# Side-chain changes in a minibinder against ribosomal protein uS8

The target was bacterial uS8, an RNA-binding protein of the small ribosomal subunit. The binder's site lay in the target's C-terminal half, where short strands and loops presented a tyrosine, a proline and several glycines, with charged side chains around the rim.

Target sequence: MIIDPIGDLLTRVRNAYLSRKIEVKVPYSKIKEDISKILKKNKYISDFEVVDEGNNKKSILLKLNDVRVTKYIPTLTRISKPGQRIYVGARDIKKSRNGHGIYIISTPKGVITGYEARSLNVGGELLCEVY

The binder was a 70-residue protein with three helices.

Starting sequence: SDEEILAYLERMRRNIRRFRKRPDPEAQNRAVGIQDPDDPDAYTLEKMARIFDEFERFFDEVEREFRANQ

A model of the two together, with the target as the first chain:
């Protein structure tokens, strides 16, 4: 069994949106927090917070957009996977969905959007696409 | 943190070595939505090698700057 915390996060968010939930909680990890920051900044979720569960355990509580108001459910697609890593050079990063979505890229300068990576002239591992 | 950056660089170098042993540019193209092998943006063995050389050079620069600021 291959562990994929990014894929798990994306699946839980997608399933919560499809079920019309307003919140979803996932076990904490740094990469999940970094992705949550990007999702919030790009308005794919309304907010998130890190919740202390006790016993040195933390969770991330993601607060979802109200689909009845937005009329839109984001698509979240895992690209680079533990079984097949996908890499992009800075010059090869393209606009997601003609500029209507984002790529999320793991770089030495942090977990950032494709637009930010192109602006910083860095490439890295292409984690996922959100639109 | 500094430890997270160095760990990232080591993981990335390891992943690049694995790709160089068993290259699969077709999987790379499928993942980024390139279907036509004659597309000028298509990943080839030569293009991936160039990209990885640039990554390794950039990684060396990042590591050098990090250690110089210690």
């Amino acid at each position: 069994m291959i562990i994929d915390p990014i894929g798990d996060l994306l699946t839980r968010v997608r399933n919560a949106y499809l079920s019309r939930k307003i919140e979803v909680k996932v076990p904490y990890s740094k990469i999940k927090e970094d992705i949550s920051k990007i999702l919030k900044k790009n308005k794919y979720i309304s907010d998130f917070e890190v919740v202390d569960e006790g016993n040195n355990k933390k969770s991330i509580l993601l607060k979802l957009n109200d689909v009845r108001v937005t009329k839109y459910i984001p698509t979240l697609t895992r690209i680079s996977k533990p079984g097949q890593r996908i890499y992009v050079g800075a010059r090869d990063i393209k606009k997601s969905r003609n500029g209507h979505g984002i790529y999320i890229i793991s770089t030495p300068k942090g977990v950032i959007t494709g637009y930010e990576a192109r602006s910083l002239n860095v490439g890295g591992e292409l984690l996922c696409e959100v639109y | 943190s500094d430890e997270e950056i160095l760990a990232y660089l080591e993981r990335m170098r390891r992943n690049i070595r694995r790709f160089r042993k068993r290259p699969d540019p077709e999987a790379q193209n499928r993942a980024v939505g390139i279907q036509d092998p004659d597309d000028p943006d298509a990943y080839t063995l030569e293009k991936m090698a160039r990209i990885f050389d640039e990554f390794e050079r950039f990684f060396d620069e990042v590591e050098r700057e990090f250690r110089a600021n210690q």

All structures were computed rather than measured, and every verdict on binding came from a predicted score for the interface. Each step made one change to the running best, and that change was carried forward only if the variant was superior.

## Helices 1 and 3 and the connecting loops

Step 1, F55→I in binder helix 3, was superior by the score and became the running best. The phenylalanine had rested against target Y87, G123 and G124; isoleucine kept both glycines and exchanged Y87 for target P108. Binder M12 also left Y87, while binder Y8 rearranged its hydrogen bonds to target S106 and T107. The smaller side chain may have let both helices settle more comfortably.

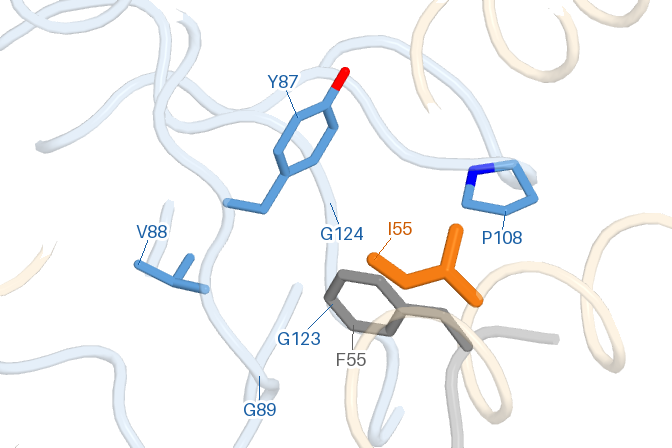
F55→I is shown near target Y87, P108, G123 and G124, with the old side chain gray, the new one orange and target residues blue. These views use one predicted model apiece and draw its polar contacts as dashes; the text follows the consensus of the predictions, so the two can differ.

In step 2, M12→N in helix 1 was predicted to bind far worse. Methionine had lain along target S106, T107 and P108, whereas the variant could not be placed reliably on the target. A short, polar amide was probably a poor substitute for that flexible, nonpolar chain.

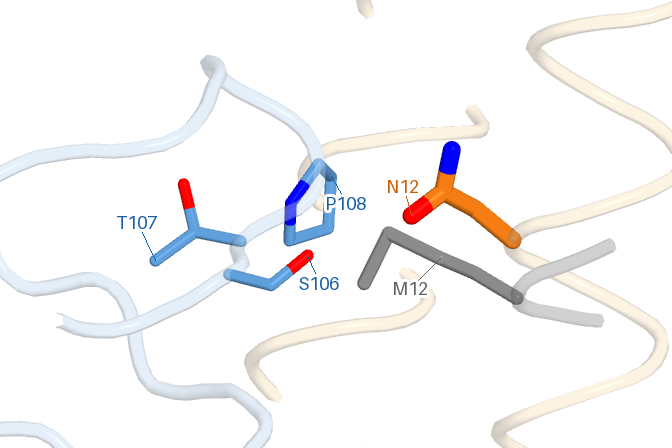
M12→N is overlaid on the earlier design's pose beside target S106, T107 and P108.

E54→Q in helix 3, step 3, was far inferior by the score. The glutamate had made no consistent contact with the target, yet the variant had no dependable bound position. The contacts did not explain this loss.

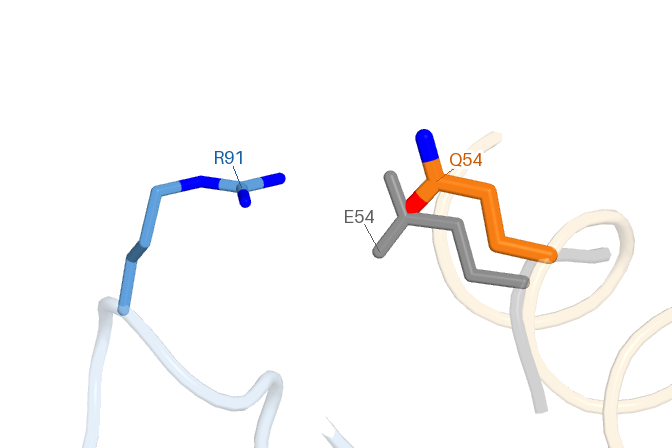
E54→Q is overlaid on the earlier design's pose with target R91.

Step 4 made the loop change D24→Q, and predicted binding was much worse. Aspartate had only grazed target Q84, but without it the binder's placement became uncertain. Aspartate often stabilizes turns and the starts of helices, so the cost may have been to the binder's own shape.

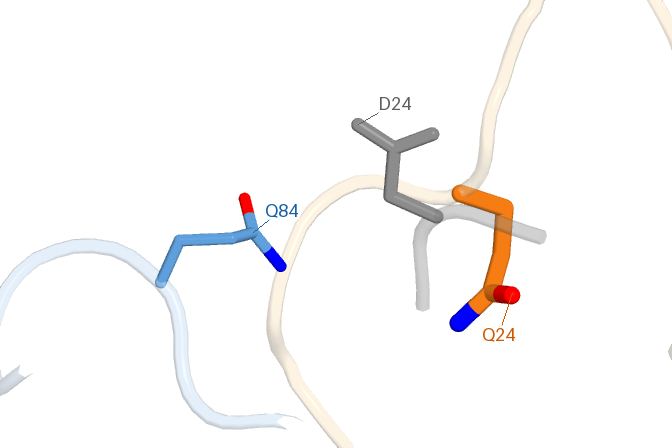
D24→Q is overlaid on the earlier design's pose near target Q84.

With Y8→L in helix 1, step 5 gave a far inferior design by the score. Tyrosine had hydrogen-bonded to target S106 and the backbone of T107 while lying against T107, G110 and V111. No convincing complex emerged with leucine, which suggested that the hydroxyl, the ring or both helped hold this target loop.

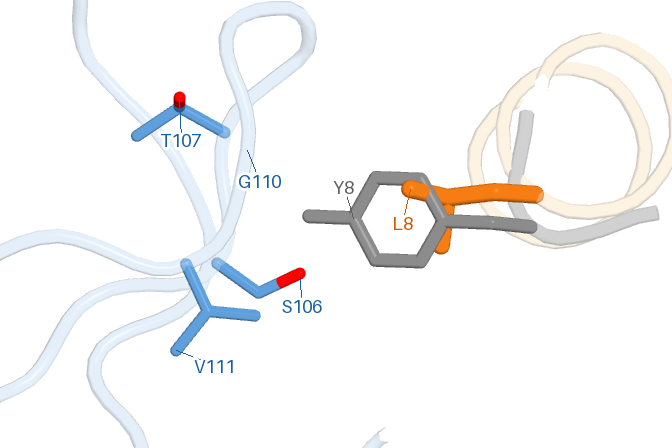
Y8→L is shown with target S106, T107, G110 and V111.

The loop change I34→N, step 6, was also predicted to bind far worse. Isoleucine had no lasting target contact, so the interface offered no reason why the variant failed to find a clear position. A nonpolar side chain here may have supported the binder's fold.

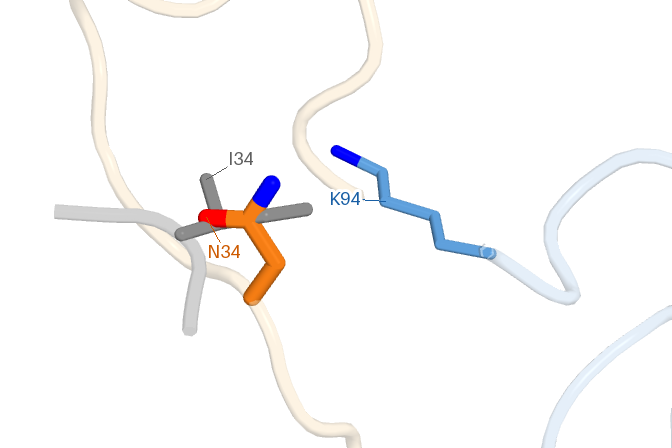
I34→N is shown with target K94.

Step 7 returned to helix 3 with I55→D, which was far inferior by the score. Isoleucine had covered target P108, G123 and G124, and aspartate left the binding arrangement unresolved. Proline and glycine offer no countercharge, so burying a carboxylate there was probably costly. Both nonpolar residues tried at this position had fared better.

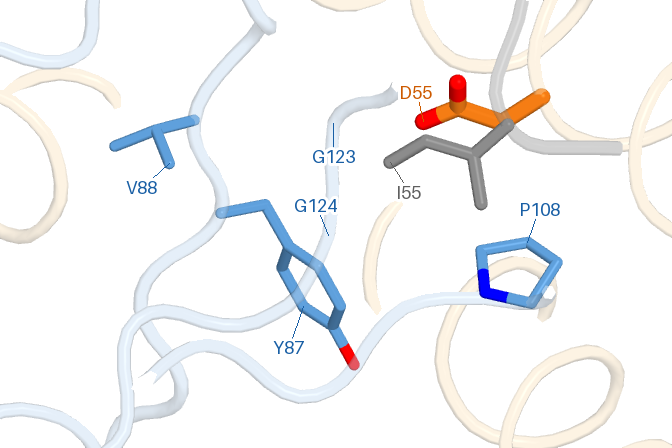
I55→D is overlaid on the earlier design's pose among target Y87, P108, G123 and G124.

## Around the target's tyrosine

In step 8, F19→D in helix 1 was predicted to bind far better, and it joined F55→I in the running best. Phenylalanine had leaned on target Y87. Aspartate touched both that tyrosine and target R85, forming a hydrogen bond to the first and a salt bridge to the second. Either the new polar bonds or the removal of a bulky ring could have produced the gain, and this step alone could not separate them.

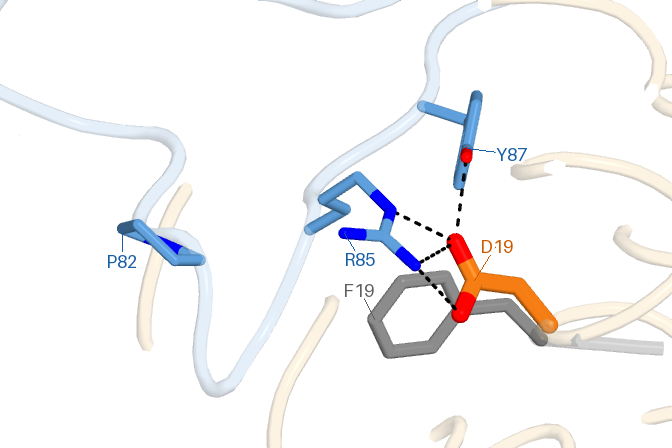
F19→D is shown with target P82, R85 and Y87.

Step 9, I16→V in helix 1, came out about level by the score, so isoleucine stayed. Both side chains rested on target Y87, suggesting that the extra carbon of isoleucine added little.

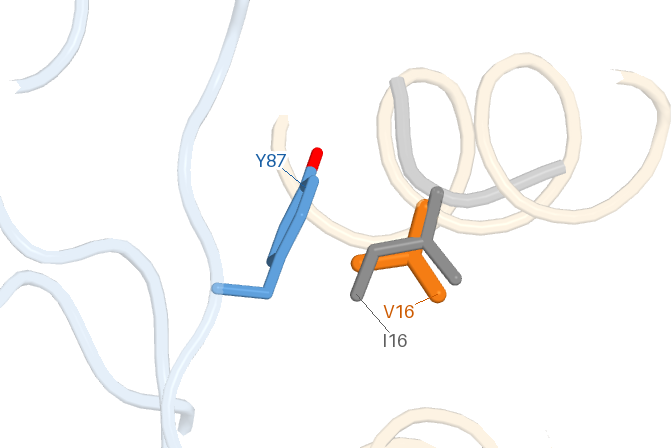
I16→V is shown beside target Y87.

Predicted binding was likewise little altered by Q28→E in helix 2, step 10. Glutamate retained the glutamine's contact with target I86 and a hydrogen bond to the backbone of Y87, and it also lay against Y87. Amide and acid appeared to serve similarly, and glutamine was kept.

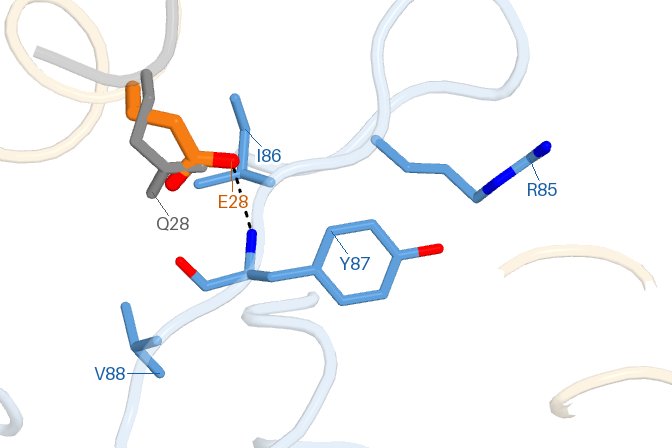
Q28→E is shown with target R85, I86, Y87 and V88.

## The nonpolar contacts at proline and tyrosine

F59→I in helix 3, step 11, was superior by the score and was carried forward. Isoleucine met target P108, as phenylalanine had. Elsewhere, binder M12 lost contact with target S106, and binder F58 with target K109. The gain thus came without added contacts, perhaps because a smaller side chain fitted the proline better.

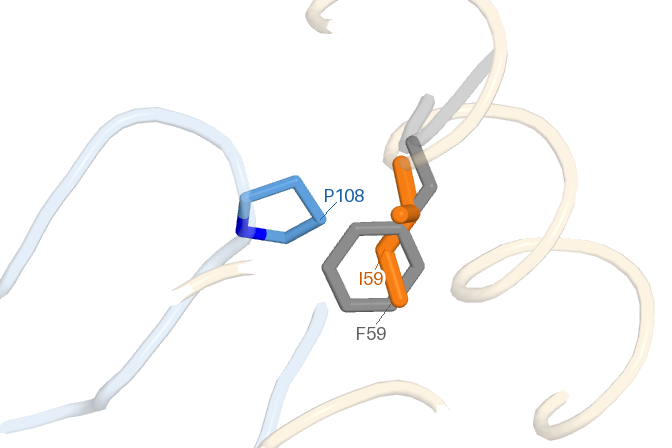
F59→I is shown beside target P108.

Step 12 repeated I16→V on the new running best, and the result was again comparable by the score. Valine maintained the contact with target Y87, while binder I55 shifted from target P108 to Y87. This exchange brought no evident advantage, and the change was not kept.

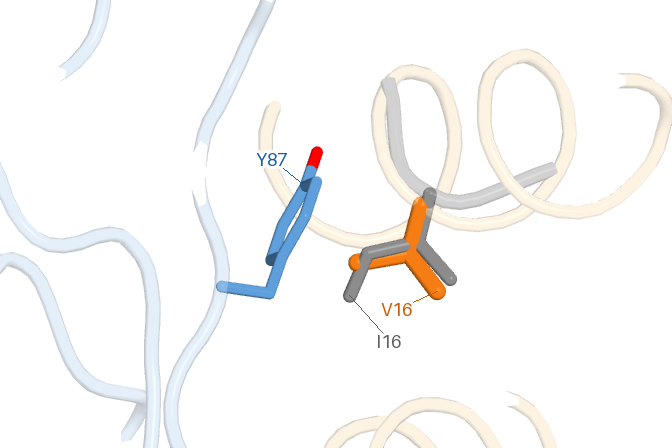
I16→V is shown with target Y87.

## The polar rim and the neighbouring tyrosine

In step 13, E54→S in helix 3 was predicted to bind about as well as the running best. Glutamate by now brushed target G89, A90, N121 and G123, while serine made no persistent contact. The negative charge was dispensable in this background, so loss of charge was not a sufficient explanation for the glutamine result in step 3.

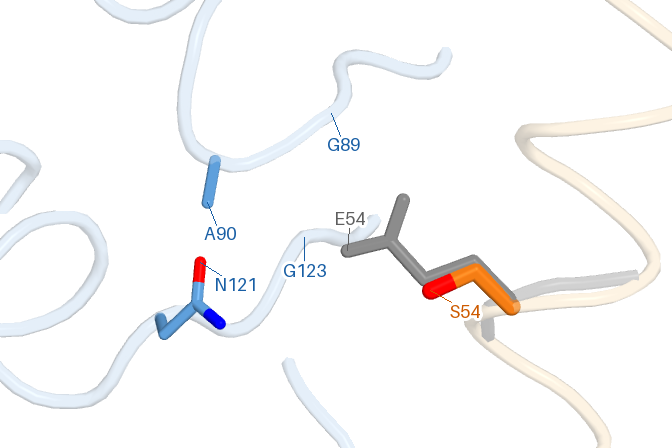
E54→S is shown with target G89, A90, N121 and G123.

Step 14, A27→N in helix 2, left the score essentially unchanged. Alanine's simple contact with target Q84 became a hydrogen bond, and binder I55 gained contact with target Y87. A hydrogen bond at the rim must compete with water, which may be why it earned so little.

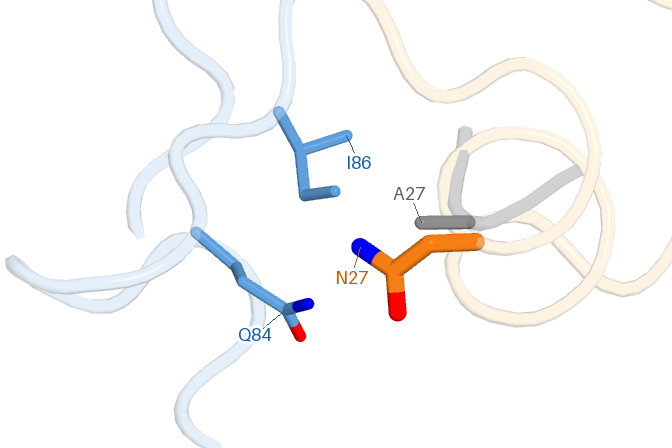
A27→N is shown with target Q84 and I86.

The loop change Y43→F, step 15, was roughly equivalent by the score. Removing the hydroxyl cost a hydrogen bond to the backbone of target Y87, and the ring lay against target D92 instead. Binder D41, I51 and F58 gained contacts with target K94, Y87 and K109, respectively, which may have compensated.

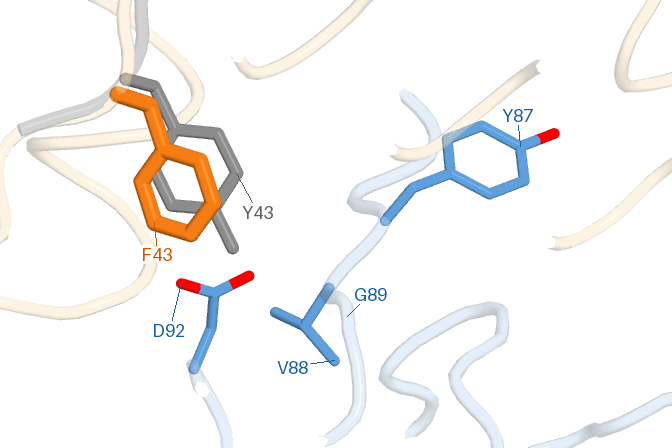
Y43→F is shown with target Y87, V88, G89 and D92.

Step 16 introduced D19→A in helix 1, with little effect on predicted binding. Alanine lost the salt bridge to target R85 and the hydrogen bond to Y87, which it scarcely reached. The large gain in step 8 therefore probably owed more to removing phenylalanine than to adding those bonds. Compensation was also possible: binder R18 no longer sat near the like-charged target R85, binder Y43 gained a hydrogen bond to target D92, and binder I55 reached target Y87. Aspartate remained in the running best.

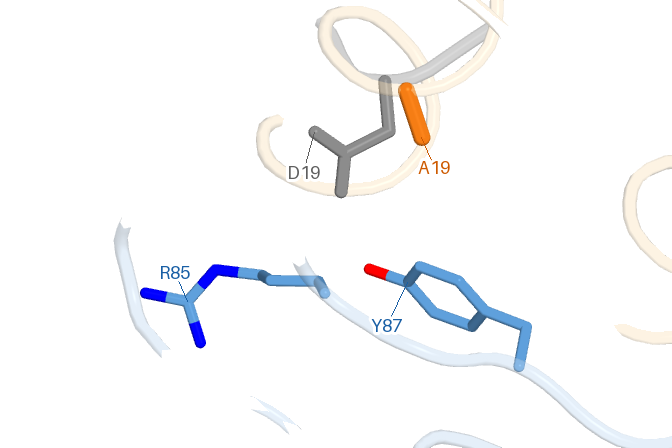
D19→A is shown with target R85 and Y87.

D41→E in a binder loop, step 17, roughly tied with the running best by the score. Both acids formed a salt bridge with target K94, whose flexible side chain could presumably accommodate either length.

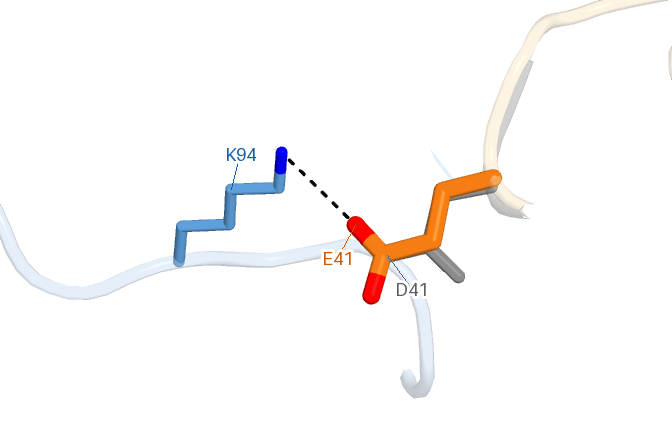
D41→E is shown beside target K94.

In step 18, I16→F in helix 1 was predicted to bind worse and was set aside. Phenylalanine still touched target Y87, and binder M12 regained target S106, so lost contacts were not the explanation. Since valine had been tolerated twice, this position seemed to suit a compact aliphatic group better than a large ring.

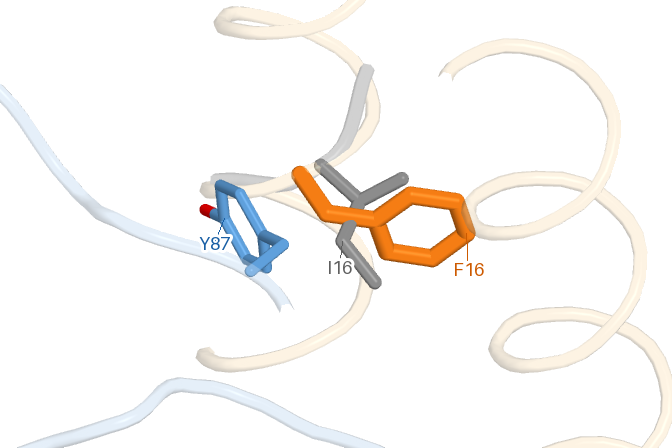
I16→F is shown beside target Y87.

## The interface as a whole

The best design overall carried F19→D/F55→I/F59→I. It was predicted to bind far better than the starting design, and its interface was modelled with confidence.

Final sequence: SDEEILAYLERMRRNIRRDRKRPDPEAQNRAVGIQDPDDPDAYTLEKMARIFDEIERFIDEVEREFRANQ

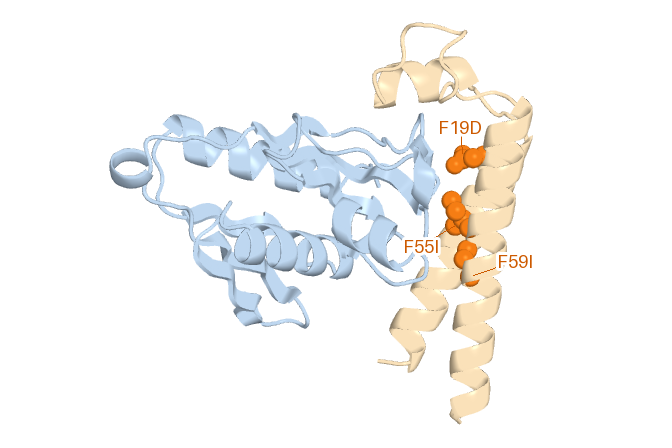
The whole final complex is shown with the target pale blue, the binder pale orange and the side chains that differ from the start as orange spheres.

The predictions favored a binder that covered target P108 and Y87 with nonpolar side chains of moderate size: isoleucine at binder positions 55 and 59, methionine at 12, and isoleucine or valine at 16. At binder position 8 they favored tyrosine, hydrogen-bonded to target S106 and T107, and at 19 a small residue, whether aspartate or alanine. The contacts made by binder positions 27, 28, 41 and 43 tolerated the alternatives tried.

The predictions argued against phenylalanine at binder positions 16, 19, 55 and 59, aspartate at 55, asparagine at 12 and leucine at 8. They also favored retaining binder D24 and I34 and avoiding glutamine at 54, although those positions made little direct contact with the target.